# Tuning an antibody against a RelE/ParE family toxin

The target is a type II toxin-antitoxin system RelE/ParE family toxin from Eubacteriales: MTYKIKYLPLAVQDLNDIARYLSGFYPKTARRVLKEMREKITKLGDTPRMCEVYALDPTYRKLVADQYLVFYHVNENIKVVEIHRVLRGSWNLPQYLE

The starting antibody Fv, numbered sequentially along each chain: VH: QVQLQESGPGLVKPSETLSLTCTVSGGSISLTYYSWGWIRQPPGKGLEWIGSIQYRGSTDYNPSLKSRVTISVDTSKNQFSLKMNSMTAADTAVYYCARIGYGDPKNPDDLFSGYFDYWGQGTLVTVSS VL: QSALTQPPSVSGAPGQRVAISCTGSSANIGAGDGVHWYQQLPRTAPKLLIYGNNKRPSGVPDRFSGSQSGTSASLVITGLQPEDEADYFCQSADSSLRAYVFGTGTKVTVL

Predicted starting complex, target first:
């Protein structure tokens, strides 16, 4: 059974911000990072619980992708991996996960 | 259909601070895929990028100007602004605001370095005593 | 201050072909990240003419074309018209400076 991947609106916005930030001066890096991140997120459909829970808020699991962190929930009732945020690892993360 | 318009004083005294505002209409400054930039052109000369800002406040500045430039955004007014300190005669130029695009985020093979797809009409700033 | 090098001027008669070179380095054009071109008609703001080396925005005639190879780019105007008399600027990102850099500009004169 493969879970569906759903990107929530803030995660879509985060991805667009990353594309804009990287593409401005480093579009080849943007292309690589976004493709690799998409591949890792897609794998969550087959193994939705492979990543550790986020210690500061255990409702999230945390996927590492380059310098970015993908925060997601597993909705077991409807078999969906919900992508909530994609944030830089260097940020003060609690203020973005509200 | 997006339009940008610069506003601010046309005359600035040496050593004083230039303050310009760009008003965006026909579109939202909060569109997540665009950035917003300032470019200047001394009379009869070429173009120089000053800096840019994303709607959440992240900035990039030309290294040659960075020490005296601040760009800010006010999403509630659909505006972004330029402050440039310590103006001299060499800073006399037409100042443009512009929108920055990067290609199509839905197709990573069509991502490019930033380009200026819509420009304001420009405003001449003269630095004179 | 880094700039991309363009010839100061080129000219042609109506209907002719003109080409404008834009020369940079491995840190800008040579990175293959896209070269963009702007047309500036007299006393007006620049207008995006070509982006991503060879792509035309809606409304730009197909007699304008661009290409990039190595550390250089080229804008070609075929079927030159009197209204093409303008300044043309190339532009690229420069990864070593983390900046956008413009070419020195080329004035196209229609004879």
């Amino acid at each position: 059974m493969t879970y569906k991947i759903k990107y929530l609106p803030l995660a879509v916005q985060d991805l667009n911000d990353i594309a804009r930030y990287l593409s401005g001066f480093y579009p080849k890096t943007a292309r690589r990072v976004l493709k690799e991140m998409r591949e890792k997120i897609t794998k969550l459909g087959d193994t939705p619980r492979m990543c550790e829970v986020y210690a500061l808020d255990p409702t999230y699991r945390k996927l590492v992708a380059d310098q970015y962190l993908v925060f997601y929930h597993v909705n077991e009732n409807i078999k969906v991996v919900e992508i909530h945020r994609v944030l830089r690892g260097s940020w003060n993360l609690p203020q973005y996960l509200e | 259909q997006v339009q940008l318009q610069e506003s601010g004083p046309g005359l600035v005294k040496p050593s004083e601070t230039l303050s310009l505002t760009c008003t965006v209409s026909g579109g939202s400054i909060s569109l997540t895929y665009y950035s917003w930039g300032w470019i200047r052109q001394p009379p009869g000369k070429g173009l120089e990028w000053i800096g840019s800002i994303q709607y959440r406040g992240s900035t990039d500045y030309n290294p040659s100007l960075k020490s005296r430039v601040t760009i800010s955004v006010d999403t509630s007014k659909n505006q972004f602004s330029l402050k440039m300190n310590s103006m001299t005669a060499a800073d006399t130029a037409v100042y443009y605001c512009a929108r920055i695009g990067y290609g199509d985020p839905k197709n990573p093979d069509d991502l490019f370095s930033g380009y200026f797809d819509y420009w304001g009409q420009g405003t001449l700033v003269t630095v004179s005593s | 201050q880094s700039a991309l090098t363009q010839p100061p001027s080129v000219s042609g008669a109506p209907g002719q072909r003109v080409a404008i070179s834009c020369t940079g380095s491995s840190a800008n054009i040579g990175a293959g990240d896209g070269v963009h071109w702007y047309q500036q008609l007299p006393r007006t703001a620049p207008k995006l003419l070509i982006y991503g080396n060879n792509k035309r925005p809606s409304g730009v005639p197909d007699r304008f074309s661009g290409s990039q190879s190595g550390t250089s780019a080229s804008l070609v105007i075929t079927g030159l018209q009197p209204e093409d008399e303008a300044d043309y600027f190339c532009q690229s990102a420069d990864s070593s400076l983390r900046a956008y850099v413009f070419g020195t500009g080329t004035k196209v004169t229609v004879l």

Every structure and binding outcome here comes from computation rather than experiment.

## Step 1: VH Tyr33Trp

With VH Tyr33Trp, the binder is predicted to hold the target about as firmly as the starting design. The mutation enlarges an aromatic side chain in CDR-H1, but neither version settles into a reliable modelled position on the target, so there are no contacts to compare. The starting design remains the running best.

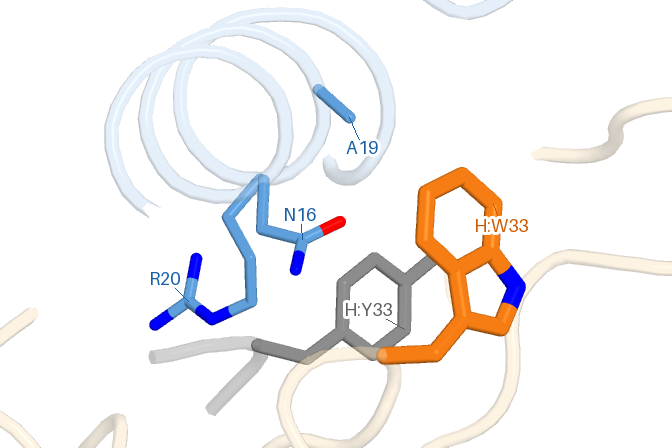
VH Tyr33Trp with target Asn16, Ala19 and Arg20, showing the old side chain in gray, the new one in orange and target residues in blue. These views use one predicted model apiece and draw its polar contacts as dashes; the text goes by what most predictions agree on, which may be fewer bonds.

## Step 2: VH Gln54Tyr, VL Ala99Phe and VL Tyr100Ile

Under VH Gln54Tyr, VL Ala99Phe and VL Tyr100Ile, predicted binding is impaired. CDR-H2 gains an aromatic ring, while CDR-L3 gains one and loses another. The antibody's placement is still uncertain, so contacts cannot explain the decline. The set is dropped.

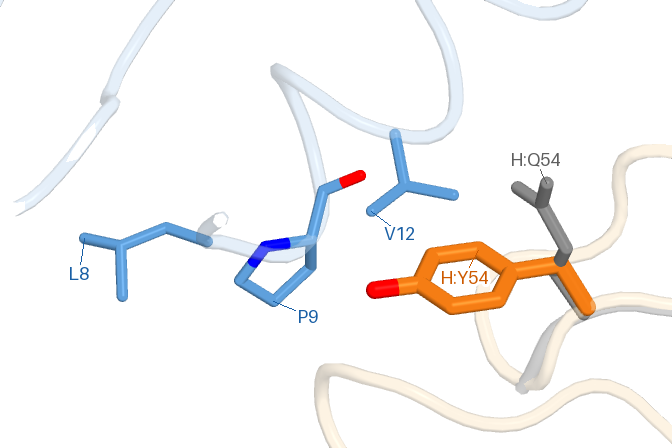
VH Gln54Tyr with target Leu8, Pro9 and Val12, the old binder laid onto the new pose.

## Step 3: VH Asp109Gln, VH Gly114Leu and VL Gly32Ala

For the binder carrying VH Asp109Gln, VH Gly114Leu and VL Gly32Ala, the modelled association is disfavored relative to the running best. CDR-H3 loses a negative charge, and both it and CDR-L1 lose a glycine. Replacing glycine restricts the shapes a loop can take, but without a trustworthy pose that is only a possible cause. None of these is kept.

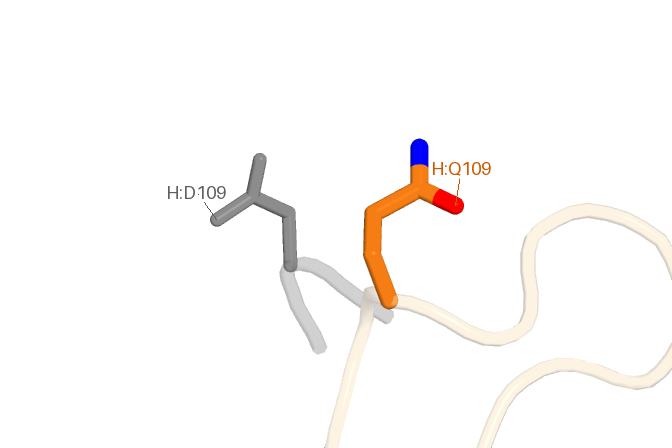
VH Asp109Gln, the old binder laid onto the new pose, with no target residue close enough to draw.

## Step 4: VH Ser113Ala and VL Arg98Glu

The VH Ser113Ala and VL Arg98Glu variant shows reduced predicted binding. One mutation removes a hydroxyl from CDR-H3, and the other reverses a charge in CDR-L3. Again there is no dependable interface to interpret, and the starting design stays.

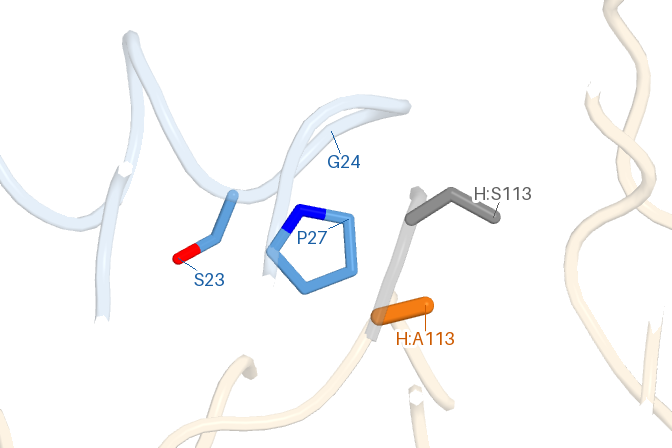
VH Ser113Ala with target Ser23, Gly24 and Pro27.

## Step 5: VH Tyr102Phe and VH Phe112Val

With VH Tyr102Phe and VH Phe112Val, the binder is predicted to hold the target far more firmly, and a well-defined pose appears. Both positions are in CDR-H3. VH Phe102 lies against target Arg20, Ser23 and Gly24, where a helix gives way to a loop, while VH Val112 only grazes target Ser23 and Pro27.

A flat ring suits the first site, since glycine leaves the backbone exposed and arginine offers a long flank to lean on. The smaller valine may let the loop sit closer, though the mutations are not tested separately. This pair becomes the running best.

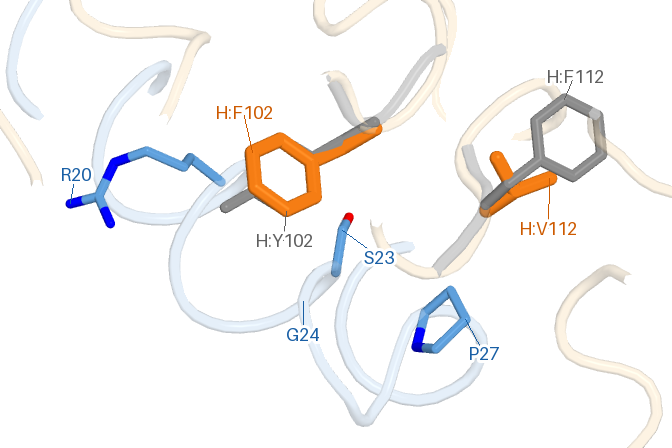
VH Tyr102Phe and VH Phe112Val with target Arg20, Ser23, Gly24 and Pro27.

## Step 6: VH Gln54Tyr

Under VH Gln54Tyr alone, predicted binding is improved. In CDR-H2, the glutamine rested against target Arg20. The tyrosine keeps that contact and reaches target Asp17, a helical turn away, both touching it and hydrogen bonding to it. A ring tipped with a hydroxyl plausibly serves both neighbors at once.

Nearby, VH Tyr33 gains contact with target Asn16 and Ala19, while VH Thr32 loses its backbone hydrogen bond to target Arg20. The mutation is kept. It was also in the losing set of step 2, a reminder that a group's result is no verdict on each member.

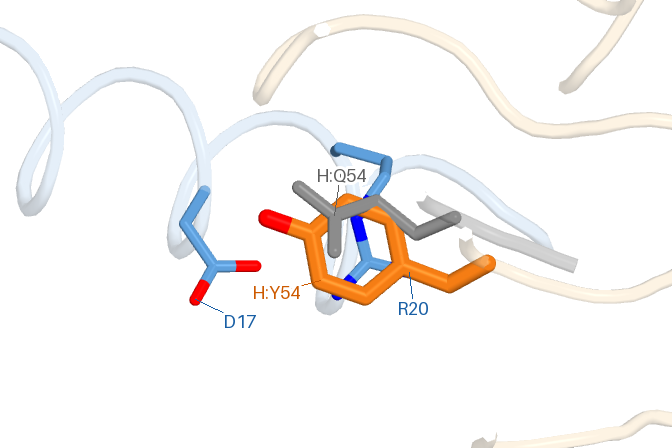
VH Gln54Tyr with target Asp17 and Arg20.

## Step 7: VH Pro108Val and VL Ala99Arg

For the binder carrying VH Pro108Val and VL Ala99Arg, the modelled association is on par with the running best. In CDR-H3, the proline touched target Leu34, Lys35 and Arg38, and the similarly sized valine trades Lys35 for Arg31. In CDR-L3, the arginine merely brushes target Phe25, as the alanine did. VH Gly114 also loses its backbone hydrogen bond to target Gly24. Contacts seem to be reshuffled without a net gain, and neither mutation is kept.

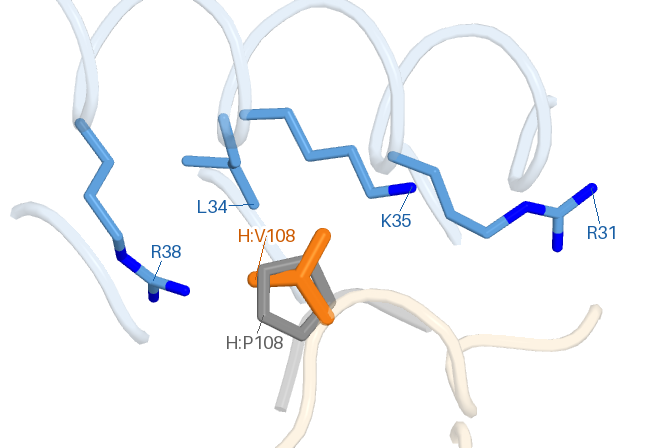
VH Pro108Val with target Arg31, Leu34, Lys35 and Arg38.

## Step 8: VH Thr32His, VH Phe102Tyr and VH Leu111Phe

The VH Thr32His, VH Phe102Tyr and VH Leu111Phe variant shows improved predicted binding. In CDR-H3, VH Leu111 touched target Ala19 and Ala30. The phenylalanine instead spreads across target Pro27, Ala30, Arg31 and Leu34, keeping the backbone hydrogen bond to Arg31. This largely nonpolar helix face looks well suited to a broad ring. VH Tyr102, the original residue, touches the same partners as the phenylalanine, so either ring appears to fit.

In CDR-H1, VH Thr32 lay against target Gln13 and Asp17. The histidine moves to target Asn16 and hydrogen bonds with it, and the backbone bond to target Arg20 returns. VH Arg56 takes over Gln13 and Asp17, while VH Tyr33 loses its recent contacts and VH Tyr54 its hydrogen bond. The credit cannot be divided, and all three mutations carry forward.

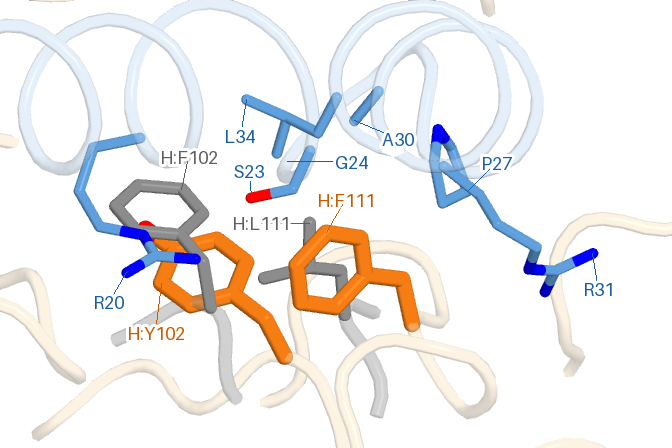
VH Leu111Phe and VH Phe102Tyr with target Arg20, Ser23, Gly24, Pro27, Ala30, Arg31 and Leu34.

## Step 9: VH Ser58Leu and VH Asp109Thr

With VH Ser58Leu and VH Asp109Thr, the binder is predicted to hold the target more firmly. In CDR-H2, the serine made no lasting contact, whereas the longer, nonpolar leucine reaches target Arg20 and Tyr21. In CDR-H3, position 109 gives up a backbone hydrogen bond to target Arg31 and now just skims it.

VH Phe111 also picks up target Ser23, and VL Arg98 settles against target Tyr21. The added packing may outweigh the lost bond, although neither mutation is isolated. This is the new running best.

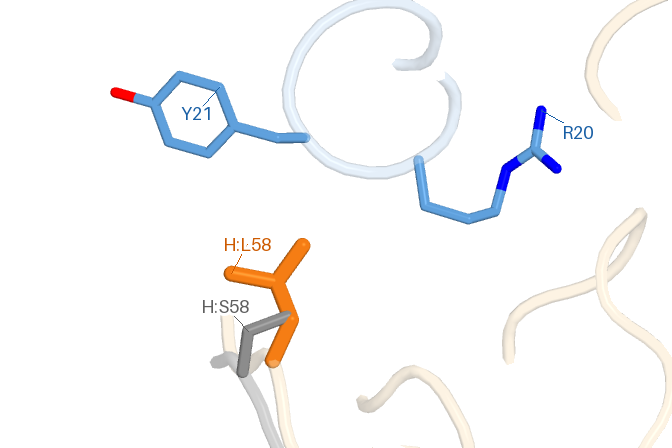
VH Ser58Leu with target Arg20 and Tyr21.

## Step 10: VH Tyr34Asn and VH Tyr102Arg

Under VH Tyr34Asn and VH Tyr102Arg, predicted binding is severely impaired. VH Arg102 loses the ring's contacts with target Ser23 and Gly24 and brings a positive charge close to target Arg20, which likely repels it. In CDR-H1, the asparagine loses the tyrosine's faint contact with Arg20.

The disruption spreads, as VH His32 loses its hydrogen bond to target Asn16 and VH Leu58 comes away from target Arg20. Both mutations are dropped.

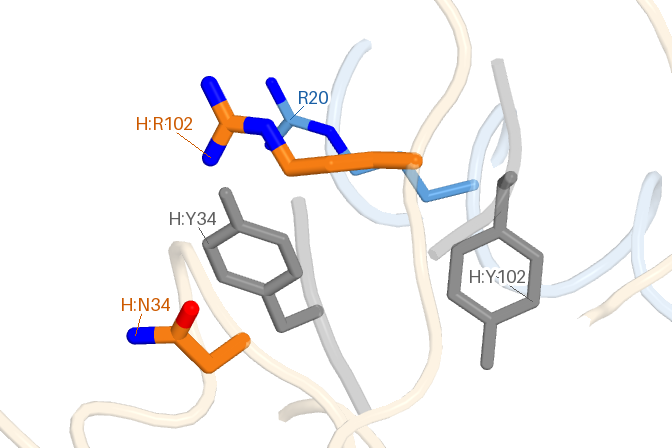
VH Tyr102Arg and VH Tyr34Asn with target Arg20, the old binder laid onto the new pose.

## Step 11: VH Tyr33Arg

For the binder carrying VH Tyr33Arg, the modelled association is on par with the running best. Old and new side chains both make only glancing contact with target Arg20. This position appears peripheral enough to tolerate a positive charge, even near that arginine. The running best keeps its tyrosine.

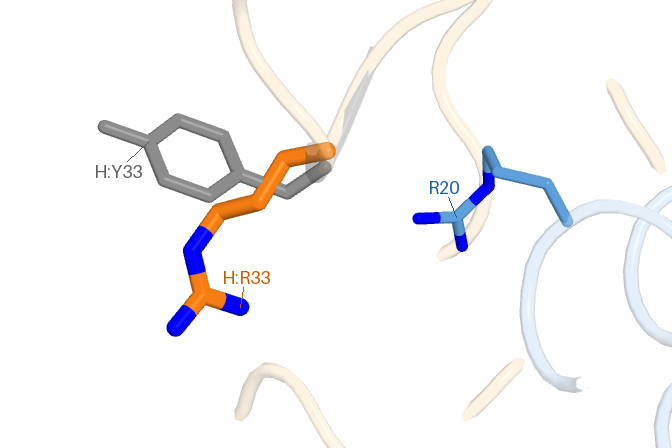
VH Tyr33Arg with target Arg20.

## Step 12: VH Tyr33Gly and VH Ser113Asn

The VH Tyr33Gly and VH Ser113Asn variant shows sharply reduced predicted binding. Locally, little changes: VH Gly33 grazes target Asp17 as well as Arg20, and VH Asn113 touches target Pro27 as the serine did.

Next door, however, VH His32 slides toward target Gln13 and Asp17, losing its hydrogen bonds to Asn16 and Arg20. VH Tyr54 gains contact with target Tyr21. Since arginine was tolerated at position 33, glycine may hurt by loosening CDR-H1, though the asparagine could also contribute. The pair is discarded.

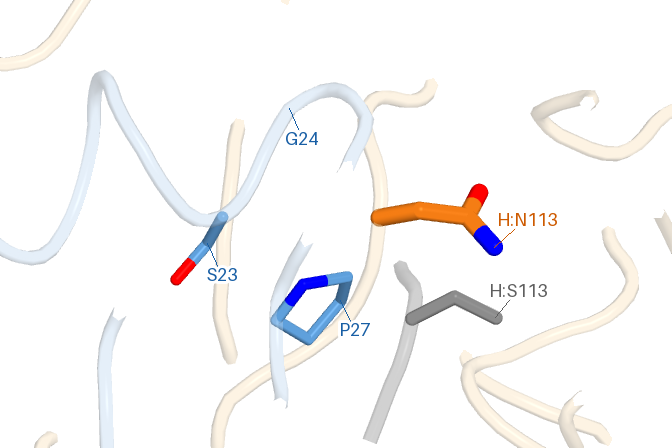
VH Ser113Asn with target Ser23, Gly24 and Pro27.

## Step 13: VH Tyr34Phe, VH Tyr54His and VH Phe111Glu

With VH Tyr34Phe, VH Tyr54His and VH Phe111Glu, the binder is predicted to hold the target far less firmly. VH Glu111 forms a salt bridge with target Arg31 and touches Pro27 and Lys28, but abandons Ser23, Ala30, Leu34 and the backbone hydrogen bond. An exposed charge pair is probably poor compensation for that nonpolar coverage.

VH His54 keeps target Arg20 but loses Asp17, and VH Phe34 makes no stable contact. The VH His32 bond to target Asn16 and the VH Leu58 contact with target Arg20 also go. The blame may be shared, and nothing carries forward.

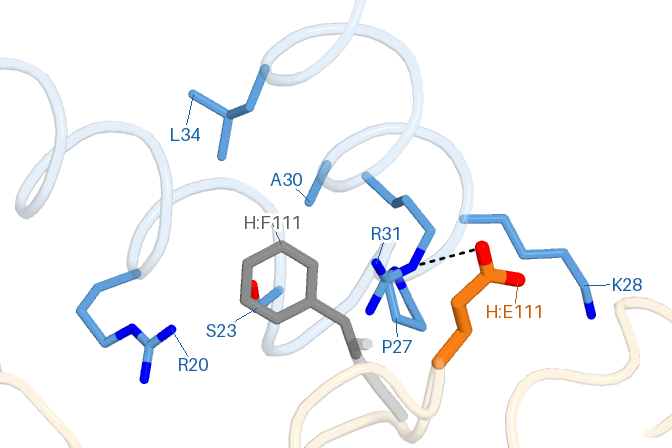
VH Phe111Glu with target Arg20, Ser23, Pro27, Lys28, Ala30, Arg31 and Leu34.

## Step 14: VL Tyr100Pro

Under VL Tyr100Pro, predicted binding is severely impaired. This CDR-L3 tyrosine rested against Gly24 and Phe25 in the target's loop, and with proline the antibody no longer has a reliable pose. Proline both removes the aromatic ring and constrains the backbone, so lost packing, a distorted CDR or both could be responsible. The tyrosine stays.

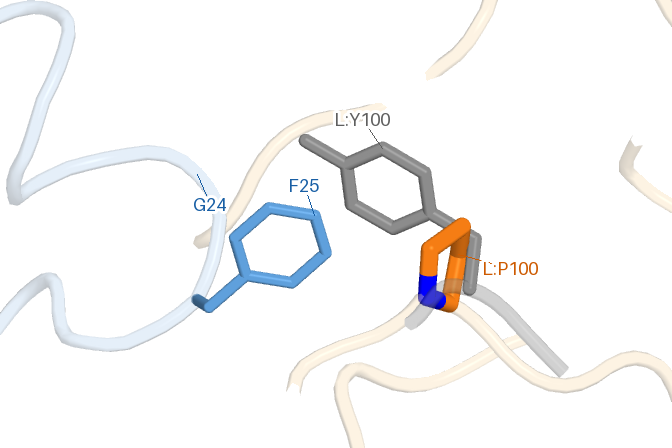
VL Tyr100Pro with target Gly24 and Phe25, the variant laid onto the earlier design's pose.

## Step 15: VH Arg56Asn, VH Tyr102Val and VH Thr109Val

For the binder carrying VH Arg56Asn, VH Tyr102Val and VH Thr109Val, the modelled association is strongly disfavored relative to the running best. In CDR-H2, VH Arg56 made a salt bridge with target Asp17 and a hydrogen bond to Gln13. The shorter, neutral asparagine makes neither and only brushes target Trp91.

VH Val102 keeps target Arg20 and Ser23 but misses Gly24, and VH Val109 loses a faint contact with target Arg31. VH His32 shifts to target Gln13 and Asp17, giving up its bonds to Asn16 and Arg20. Any of these losses could matter, and the set is dropped.

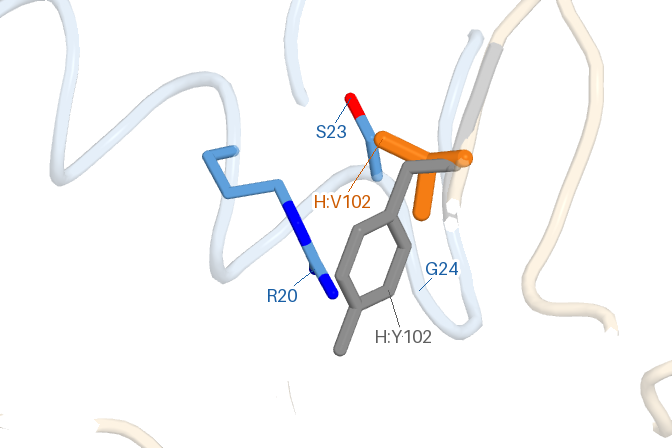
VH Tyr102Val with target Arg20, Ser23 and Gly24, the old binder laid onto the new pose.

## Step 16: VH Tyr102Asp and VH Asp110Glu

The VH Tyr102Asp and VH Asp110Glu variant shows greatly reduced predicted binding. VH Asp102 gains a salt bridge with target Arg20 and a hydrogen bond to Ser23, but loses the ring's packing against Arg20 and Gly24. Further along CDR-H3, lengthening VH Asp110 to glutamate breaks its salt bridge with target Arg31.

VH Tyr33 gains a backbone bond to target Arg20, but VH His32 loses its bond to Asn16, VH Leu58 leaves Arg20 and VH Phe111 leaves Ala30. Even a complementary charge seems unable to stand in for the ring here, though the glutamate may share the blame. Neither is kept.

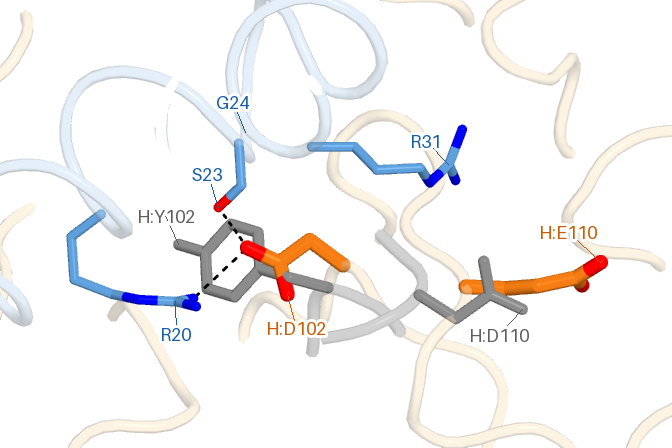
VH Tyr102Asp and VH Asp110Glu with target Arg20, Ser23, Gly24 and Arg31.

## The best design

The design from step 9 is the best overall, with a confidently modelled interface and far stronger predicted binding than the start. It carries VH Thr32His, Gln54Tyr, Ser58Leu, Asp109Thr, Leu111Phe and Phe112Val, with VL unchanged.

Its sequence is: VH: QVQLQESGPGLVKPSETLSLTCTVSGGSISLHYYSWGWIRQPPGKGLEWIGSIYYRGLTDYNPSLKSRVTISVDTSKNQFSLKMNSMTAADTAVYYCARIGYGDPKNPTDFVSGYFDYWGQGTLVTVSS VL: QSALTQPPSVSGAPGQRVAISCTGSSANIGAGDGVHWYQQLPRTAPKLLIYGNNKRPSGVPDRFSGSQSGTSASLVITGLQPEDEADYFCQSADSSLRAYVFGTGTKVTVL

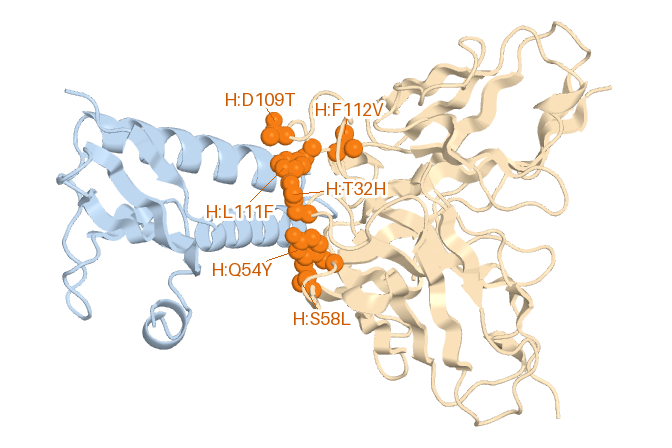
The final complex, with the target in pale blue, the binder in pale orange and side chains that differ from the start as orange spheres.

## What this target wants

The predictions favor a binder that covers two helical stretches and the loop between them. Along the first helix, they favor polar partners for target Gln13, Asn16 and Asp17, supplied by VH His32 and the positively charged VH Arg56. Target Arg20 is best served by packing, from VH Tyr54, the nonpolar VH Leu58 and an aromatic ring at VH 102. Tyr54 has the clearest support as a single mutation.

At the loop, the favored design sets VL Tyr100 against target Gly24 and Phe25. VL Arg98 and framework residue VH Trp49 also flank Phe25, while VH Gly114 bonds backbone to backbone with Gly24. On the second helix, the predictions favor a large hydrophobic side chain at VH 111 over target Pro27, Ala30 and Leu34, a short acid at VH 110 for target Arg31, and the compact valine at VH 112.

They disfavor proline at VL 100 and, on evidence from combined mutations, non-aromatic residues at VH 102, glycine at VH 33, and the loss of VH Arg56 or VH Phe111. Above all, they argue against trading a well-seated ring for a salt bridge: both variants that did so are predicted to bind far more weakly.